The starting design is a 65-residue helical minibinder set against a phosphate transport regulator from unclassified Acidobacteriota.

Target: MADEIQKAAGLLEQLLAHEPPDLAFVDHIKDAEHRCDALTHDTIQRLHRTFVTPFDREDLYALATSLDDVMDAIDHAAALVRMYMLQRVRPGARELAHTVSAASDRLHAALDALAHKKPVHPHAVEINRLENEADRLYQEVVQTLFATETDPITILKWKDMYDVLEVITDRCEDAANVIEGVVVKHG

Starting design: RSSSSSWEGARRMRRRLRMAFVRVLKAWYPDDDDEELMSAIAEAERSGGSRASWARLLEALRRRQ

Structure prediction before any mutation:
């Protein structure tokens, strides 16, 4: 592309330096315009691929802040485990934690797919499914907690824990939606 | 899952997400004149996605040109 543009520019410079105008130069410029039009079309197609490829700073910042929200929720959950000394796993808690972990792993896979210019949509669909599963599990573990636990301090600790775990999958889904939005905008 | 395992797993996951985003930046953000952003990317790579490097990266992305 660059070589053909320089060639066309060189022909134009020769025409401008030529006194008087030569009809043969006019024909050569016309031919160069046709080649430049073809190269411009090819260049536009290449720029479309390249231009569609680069994300703008605002999109990258939005993605980064959505990931920061995911990481903040994960950090909060880890802090509660330490602070509340949650050692005994309640019924259903393991399943909820596994679903949350799976959503986080899938978000990582979505980012990796994006980095390698692979489809993101299958990962976003799975994250959405995992978020729905986590919401269902959350409702079950909260119901069981209030139905079977009598110590209010224990109820508070586990309710807080369940709340934060559910937030993680919500943030993963939000981030996946941001990724898909950016891909659609630039795809 | 022990609380210790959970805490270490959470830290590893956060670093993995940060580094995956750095790879997205490198793949989709073309070379440009933003030396602050390029420096933040390099620091994130050297540190394996540390919290400090992430904060620097976010600030570099936030800043207007």
């Amino acid at each position: 592309m660059a070589d053909e543009i320089q060639k066309a520019a060189g022909l134009l410079e020769q025409l401008l330096a030529h006194e008087p105008p030569d009809l043969a130069f006019v024909d050569h410029i016309k031919d160069a315009e046709h080649r430049c039009d073809a190269l411009t079309h090819d260049t536009i197609q290449r720029l479309h691929r390249t231009f569609v490829t680069p994300f703008d700073r605002e999109d990258l910042y939005a993605l980064a802040t959505s990931l920061d929200d995911v990481m903040d929720a994960i950090d909060h959950a880890a802090a509660l485990v330490r602070m509340y000394m949650l050692q005994r796993v309640r019924p259903g808690a393991r399943e909820l934690a596994h679903t949350v972990s799976a959503a986080s792993d899938r978000l990582h896979a979505a980012l990796d797919a994006l980095a390698h210019k692979k489809p993101v949509h299958p990962h976003a669909v799975e994250i959405n499914r995992l978020e729905n599963e986590a919401d269902r599990l959350y409702q079950e573990v909260v119901q069981t907690l209030f139905a079977t636990e009598t110590d209010p301090i224990t109820i508070l600790k586990w309710k807080d824990m369940y709340d934060v775990l559910e937030v993680i999958t919500d943030r993963c889904e939000d981030a996946a939606n941001v990724i898909e939005g950016v891909v659609v905008k630039h795809g | 899952r022990s609380s210790s395992s959970s805490w270490e797993g959470a830290r590893r996951m956060r670093r993995r997400l940060r580094m995956a985003f750095v790879r997205v930046l490198k793949a989709w953000y073309p070379d440009d004149d933003d030396e602050e952003l390029m420096s933040a990317i390099a620091e994130a790579e050297r540190s394996g996605g540390s919290r400090a490097s992430w904060a620097r990266l976010l600030e570099a992305l936030r800043r207007r040109q």

The binder's first helix lays Leu17, Phe21 and Val24 along a nonpolar stretch that includes target Leu63, Leu67, Leu107 and Leu111, while binder Trp28 meets target Phe55 and Leu114. The third helix adds Trp54 and Leu58 beside target Ala64 and Asp68, and salt bridges line the edges.

All structures and binding outcomes here are computed, and none has been tested by experiment. Each mutant carries substitutions in the binder and is compared with the reference, the best design up to that point.

## Mutant 1

Suppose someone swaps in Arg23Glu/Pro30Ser/Leu61Ala/Arg63His. Would that be an upgrade for binding? No, a predicted downgrade. Position 23 loses its salt bridge to target Asp112, and Ala61 is too short to rest on target Leu60 and Tyr61 as leucine does. Positions 30 and 63 have little contact either way. The starting design remains the reference.

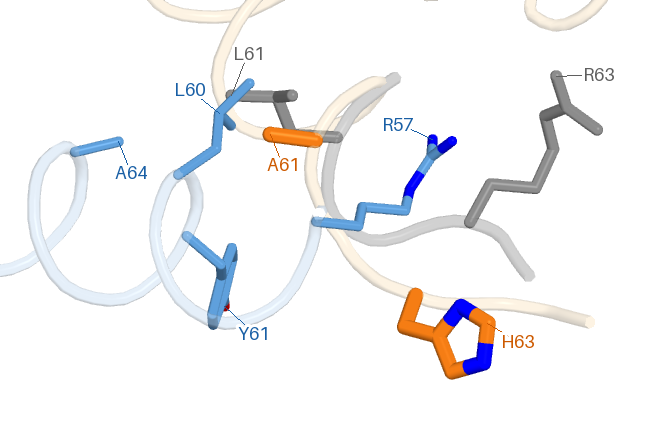
Leu61Ala and Arg63His near target Arg57, Leu60 and Tyr61, with old side chains gray, new ones orange and target residues blue. Dashes in these pictures mark polar contacts in a single prediction; the text counts only contacts that most of the models share.

## Mutant 2

Is Arg1Met/Arg14Leu/Tyr29Leu/Ala60Leu worse at binding than the reference? No, it is predicted to be better. Leu14 gives up a salt bridge to target Asp75 but stays against target Met71 and Ile74, nonpolar neighbors that plausibly suit it. Positions 29 and 60 lose hydrogen bonds to target Arg57, and position 1 stays free, so the contacts do not fully explain the gain. This mutant becomes the reference.

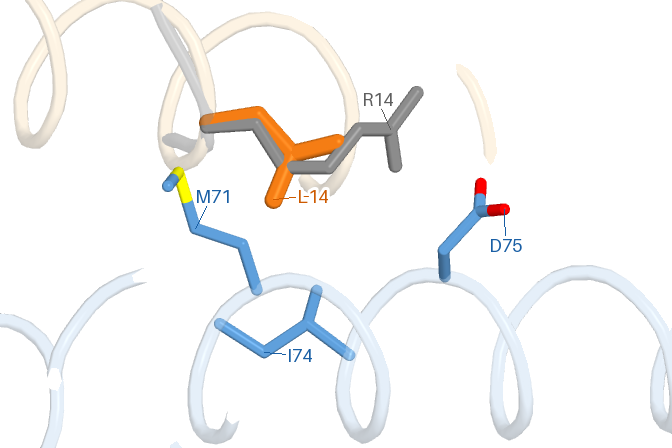
Arg14Leu beside target Met71, Ile74 and Asp75, with the old binder laid onto the new pose.

## Mutant 3

Good or bad for binding: Trp28Tyr/Leu61Arg? Very bad, in the prediction. The mutant finds no reliable placement on the target. In the reference, binder Trp28 nestles against target Phe55, Leu114 and Lys117 and hydrogen-bonds to the target backbone, while binder Leu61 leans on target Tyr61. A smaller ring at 28 or a new charge at 61 could be responsible.

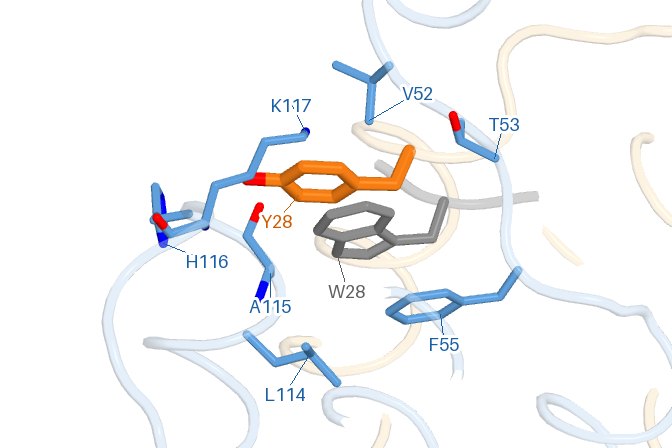
Trp28Tyr among target Phe55, Leu114 and Lys117, with the mutant laid onto the reference pose.

## Mutant 4

Would you expect Arg23Lys/Leu29Phe/Glu45Ser/Leu58Phe to help the binder engage the target? No, it should hinder engagement severely. Both phenylalanines add contacts, Phe29 with target Phe55 and Phe58 with target Tyr61 and Thr65. Yet binder Trp28 loses its backbone hydrogen bond to target Phe55, and Lys23 only grazes target Asp112. The added bulk may disturb the existing fit.

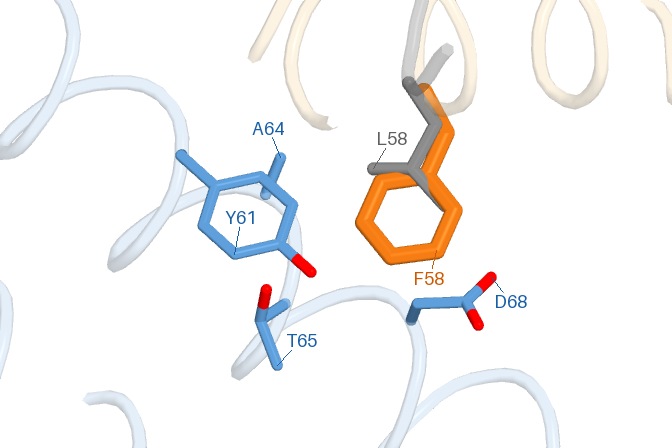
Leu58Phe beside target Tyr61, Ala64, Thr65 and Asp68.

## Mutant 5

Would Arg15Trp/Phe21Tyr/Val24Leu/Pro30Asn leave the binder binding any differently? Yes, far more weakly, as modelled. Tyr21 keeps the phenylalanine's contacts and hydrogen-bonds to the backbone of target Leu60, but Leu24 loses target Leu111 and Asn30 leaves target Pro54 and Phe55. Binder Trp28 also loosens its hold. This snug nonpolar stretch may have little room for larger side chains.

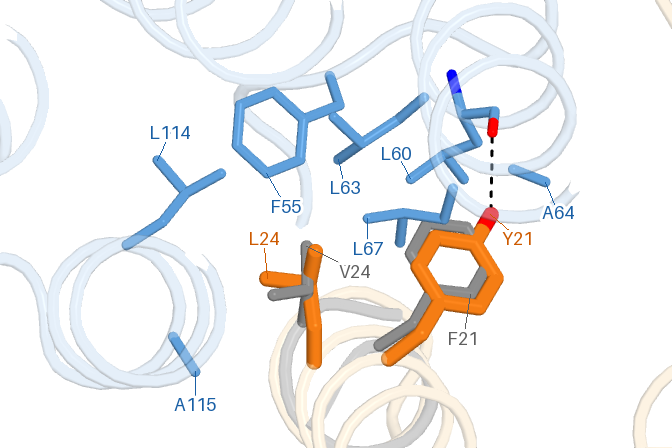
Phe21Tyr and Val24Leu near target Leu60, Leu63, Leu67 and Leu114.

## Mutant 6

What is the effect of Leu14Phe/Arg15Leu/Arg23Phe/Leu58Ile on predicted binding? Negative. Phe14 adds contact with target Asp75, but the binder shifts. Ile58 trades target Asp68 for Tyr61, and the salt bridges from binder positions 23 and 51 disappear. A rigid ring at 14 or early branching at 58 might force the move.

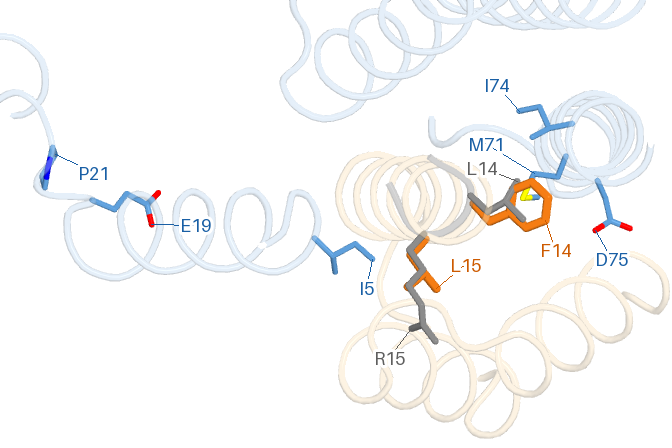
Leu14Phe and Arg15Leu, with target Met71, Ile74 and Asp75.

## Mutant 7

Suppose someone swaps in Trp7Arg/Ala10Glu/Ala27Gly/Leu29Val. Is that an upgrade? No, a large predicted downgrade. Arg7 sits near target Arg82, and Glu10, though paired with that arginine, lies close to target Asp75, so like charges probably repel at both spots. Gly27, a poor helix former, loses target Ala115, Val29 touches nothing steadily, and the binder moves.

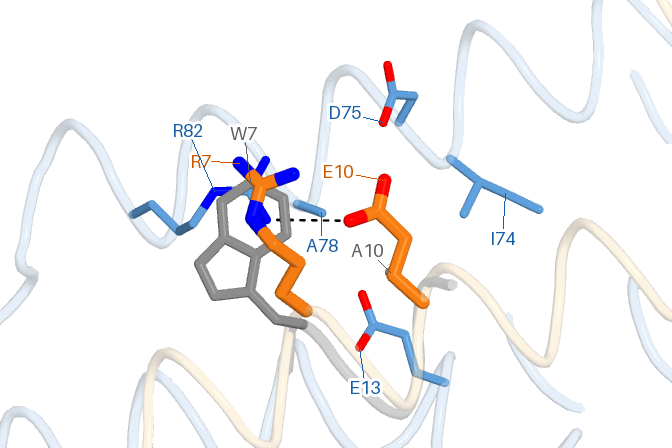
Trp7Arg and Ala10Glu near target Asp75, Ala78 and Arg82, with the old binder laid onto the new pose.

## Mutant 8

Is Arg12Asn/Arg18Met/Arg23Asn/Arg63Tyr worse at binding than the reference? No, it is computed to be about equivalent, and the reference stays. Positions 12 and 63 make no lasting contact. Met18 lets go of target Met71 and Asn23 of target Asp112, while binder Arg51 gains salt bridges to target Asp68 and Asp72. Either the lost contacts matter little or the new ones offset them.

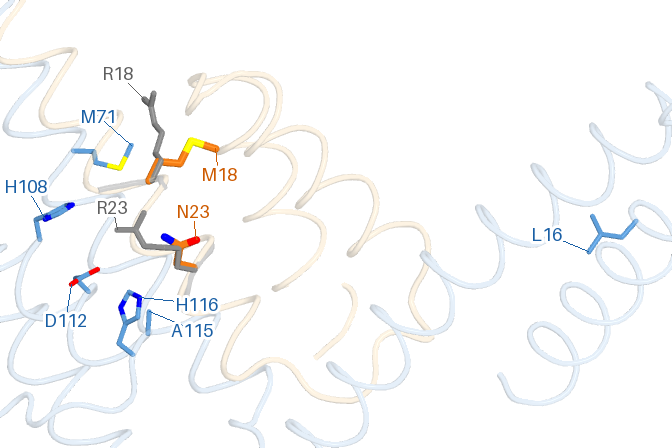
Arg18Met and Arg23Asn, with target Met71, Asp112 and Ala115.

## Mutant 9

Good or bad for binding: Arg11Lys/Arg15Met/Leu37Val/Gly48Phe? Bad, by prediction. Only position 37 reaches the target, brushing Arg57 before and after, so the contacts offer no explanation. Replacing the loop glycine at 48 might strain the binder's own fold.

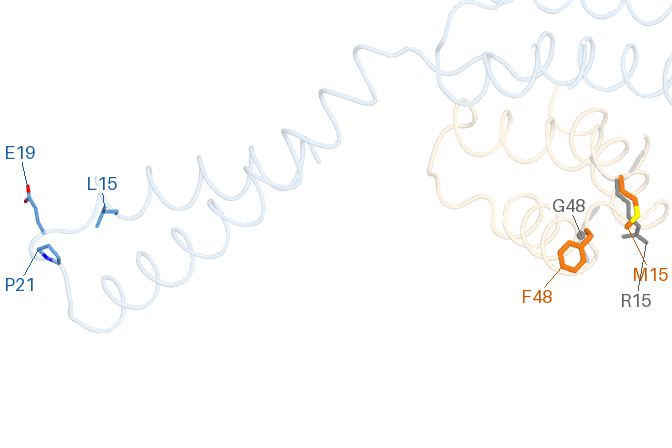
Arg15Met and Gly48Phe, with target Leu15, Glu19 and Pro21.

## Mutant 10

Would you expect Leu14Ile/Arg18Ala/Arg23Glu/Leu58Met to help engagement? Yes, it should help. Ile14 keeps target Met71 and Ile74 and adds Asp75, while flexible Met58 keeps target Ala64 and Asp68 and adds Thr65. Binder Arg51 gains bridges to target Asp68 and Asp72. Together these seem to outweigh Ala18's fading contact with target Met71 and Glu23's lost bridge. Arg23Glu also appears in mutant 1, so it does not settle the outcome alone. This mutant becomes the reference.

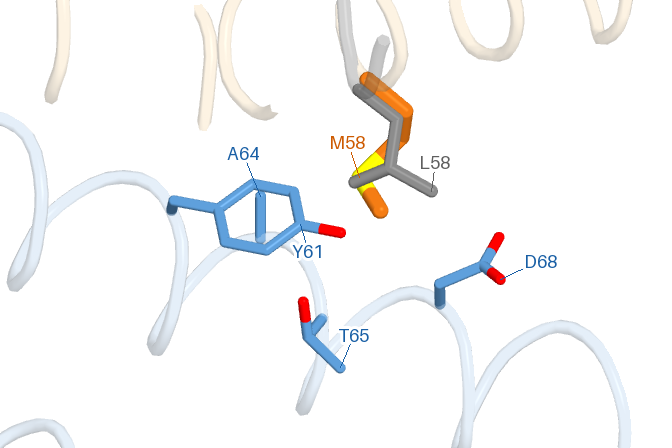
Leu58Met beside target Tyr61, Ala64, Thr65 and Asp68.

## Mutant 11

Would Trp7Glu/Ala27Trp leave the binder binding any differently? Yes, more strongly, as modelled. Where Ala27 reaches only target Ala115, the broad tryptophan ring also covers target His41, Ile44, Gln45 and His48. Binder Glu23 now hydrogen-bonds to target His41 and Gln45. Glu7 gives up target Ala78 but forms a salt bridge with target Arg82. Both substitutions may contribute, and this mutant becomes the reference.

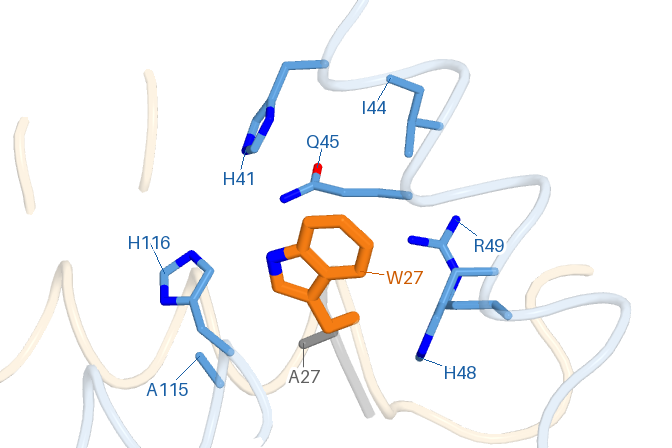
Ala27Trp among target His41, Ile44, Gln45, His48 and Ala115.

## Mutant 12

What is the effect of Trp27Ala/Trp28Tyr/Leu29Phe/Leu61Ile on predicted binding? Strongly negative. Ala27 retreats to target Ala115, and binder Glu23 loses its hydrogen bonds. Tyr28 lacks the tryptophan's contacts with target His48, Val52 and His186. Phe29 picks up target Phe55 and Ile61 sits closer to target Leu60, but this apparently cannot replace two large rings.

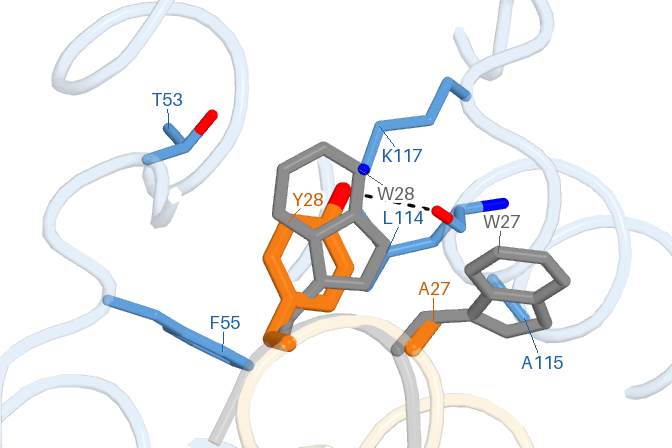
Trp27Ala and Trp28Tyr near target Phe55, Leu114 and Ala115, with the old binder laid onto the new pose.

## Mutant 13

Suppose someone swaps in Leu25Ile/Arg64Tyr. Is that an upgrade? No, a predicted downgrade. Tyr64 gains contact with target Arg57, but Ile25 hardly reaches target Leu60, and binder Glu23 and Lys26 lose their hydrogen bonds to target Gln45. Leucine's shape may seat this end of the helix better.

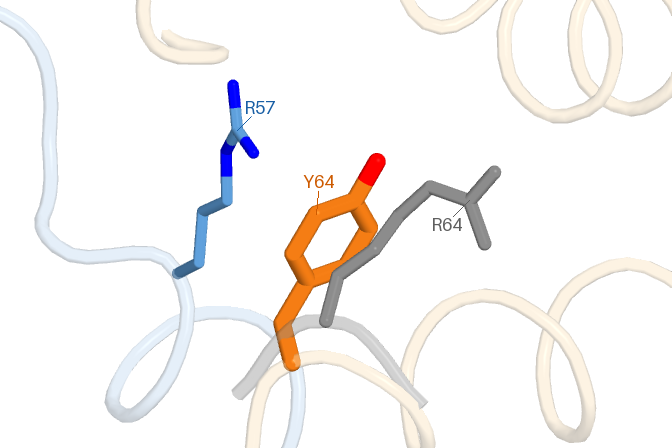
Arg64Tyr beside target Arg57.

## Mutant 14

Is Leu17Ala/Asp32Thr worse at binding than the reference? Yes, it is predicted to be far worse, with no dependable bound arrangement. In the reference, binder Leu17 lies against target Leu107 and His108, and binder Asp32 pairs with target Arg49. Alanine would probably leave a hollow, and threonine cannot form the salt bridge.

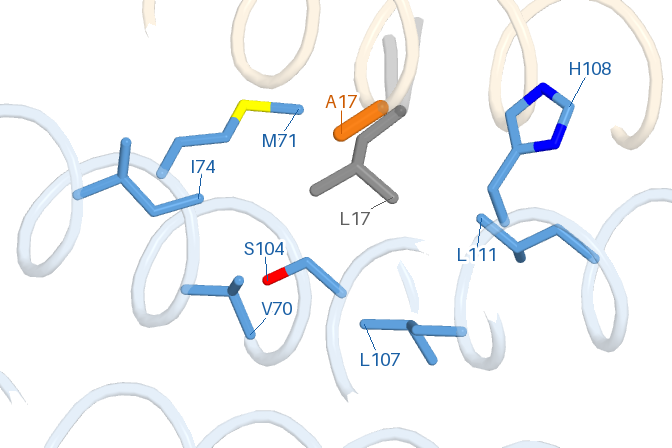
Leu17Ala near target Leu107, His108 and Leu111, with the mutant laid onto the reference pose.

## Mutant 15

Good or bad for binding: Leu17Arg/Glu23Gln? Very bad, as computed, and no convincing complex emerges. Glutamine could in principle keep Glu23's hydrogen bonds to target His41 and Gln45, whereas arginine would push a charge against target Leu107. Taken with mutant 14, this suggests that position 17 needs nonpolar bulk, although neither mutant isolates it.

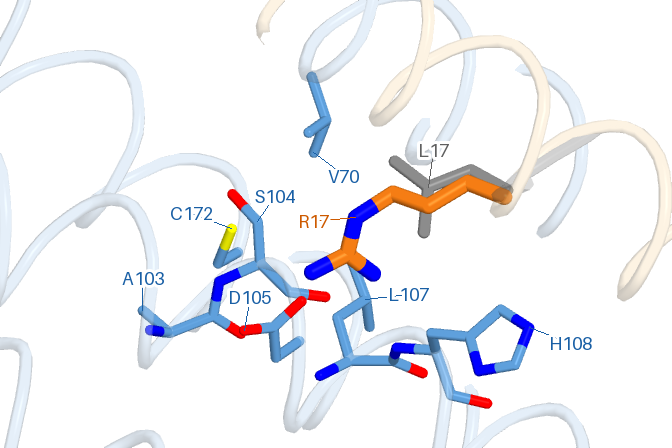
Leu17Arg near target Ser104, Leu107 and His108, with the mutant laid onto the reference pose.

## Mutant 16

Would you expect Glu7Phe/Ile14Arg/Glu23Arg/Trp27Ala to help engagement? No, it should hinder it greatly. Arg14 bridges to target Asp72 and Asp75, and Arg23 to target Asp112. However, position 14 leaves target Ile74, Phe7 loses target Arg82, and Ala27 abandons the patch around target His48. The new salt bridges appear to be poor compensation.

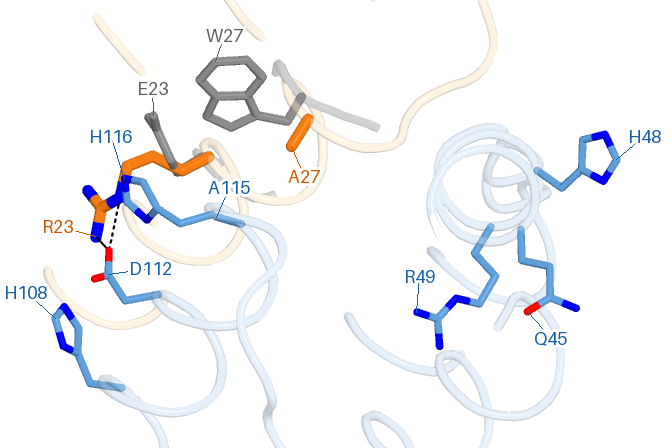
Glu23Arg and Trp27Ala near target Gln45, His48, Asp112 and Ala115.

## Mutant 17

Would Ser6Gly/Lys26Glu/Trp27Ala/Leu29Phe leave the binder binding any differently? Yes, much more weakly, by prediction. Gly6 loses target Val81, Glu26 loses target Gln45 and Arg49, and Ala27 again reaches only target Ala115. Binder Glu23 ends up near the like-charged target Asp112. Phe29 gains target Leu60, seemingly too little to make up the difference.

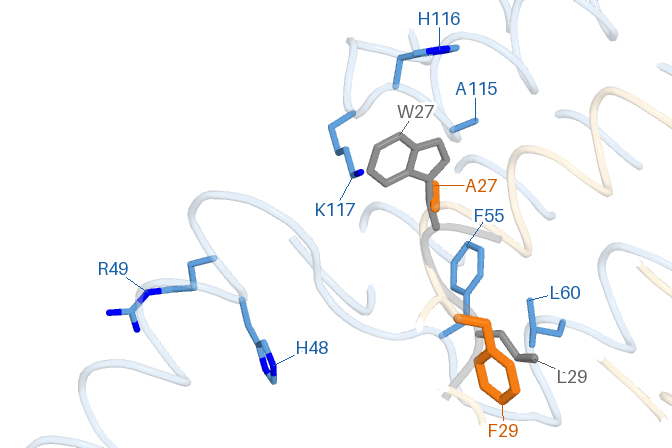
Trp27Ala and Leu29Phe near target His48, Phe55, Leu60 and Ala115.

## What this target wants

The best design is mutant 11, which builds on mutants 2 and 10. Its modelled interface is confident, and its predicted binding is far better than the starting design's.

Final design: MSSSSSEEGARRMIRRLAMAFVEVLKWWLPDDDDEELMSAIAEAERSGGSRASWARLMELLRRRQ

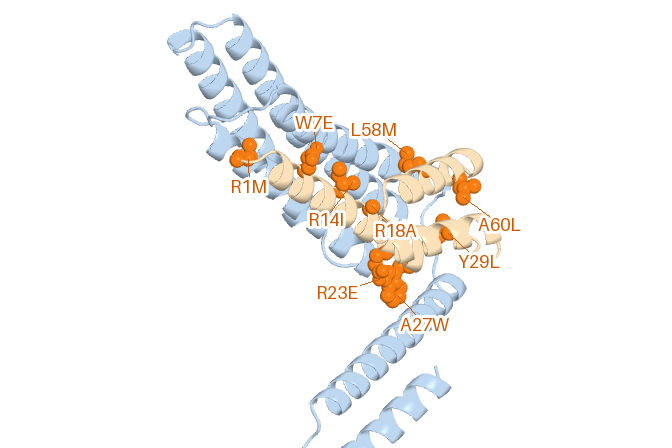
The final complex, with the target pale blue, the binder pale orange and side chains that differ from the start as orange spheres.

Since substitutions always come in groups, the role of each position is an inference. The predictions favor a well-fitted nonpolar face on the binder's first helix: isoleucine or leucine at 14 against target Met71 and Ile74, Leu17 against target Leu107, and Phe21, Val24 and Leu25 along the target's leucines. At the helix's end they favor two tryptophans, Trp27 across target His41, Ile44, Gln45 and His48, and Trp28 against target Phe55. On the third helix, Trp54 and Met58 cover target Ala64 and Asp68.

Around the edges, the favored design matches binder Glu7 with target Arg82, Arg16 with target Asp105, Asp32 with target Arg49, and Arg51 with target Asp68, Asp72 and Asp75. Binder Glu23 and Lys26 hydrogen-bond to target Gln45.

The predictions disfavor mutants that shrink Trp27 or Trp28, put alanine or arginine at 17, enlarge 21 and 24, place phenylalanine at 14, 29 or 58, or bring like charges together. They also warn against trading close packing for extra salt bridges.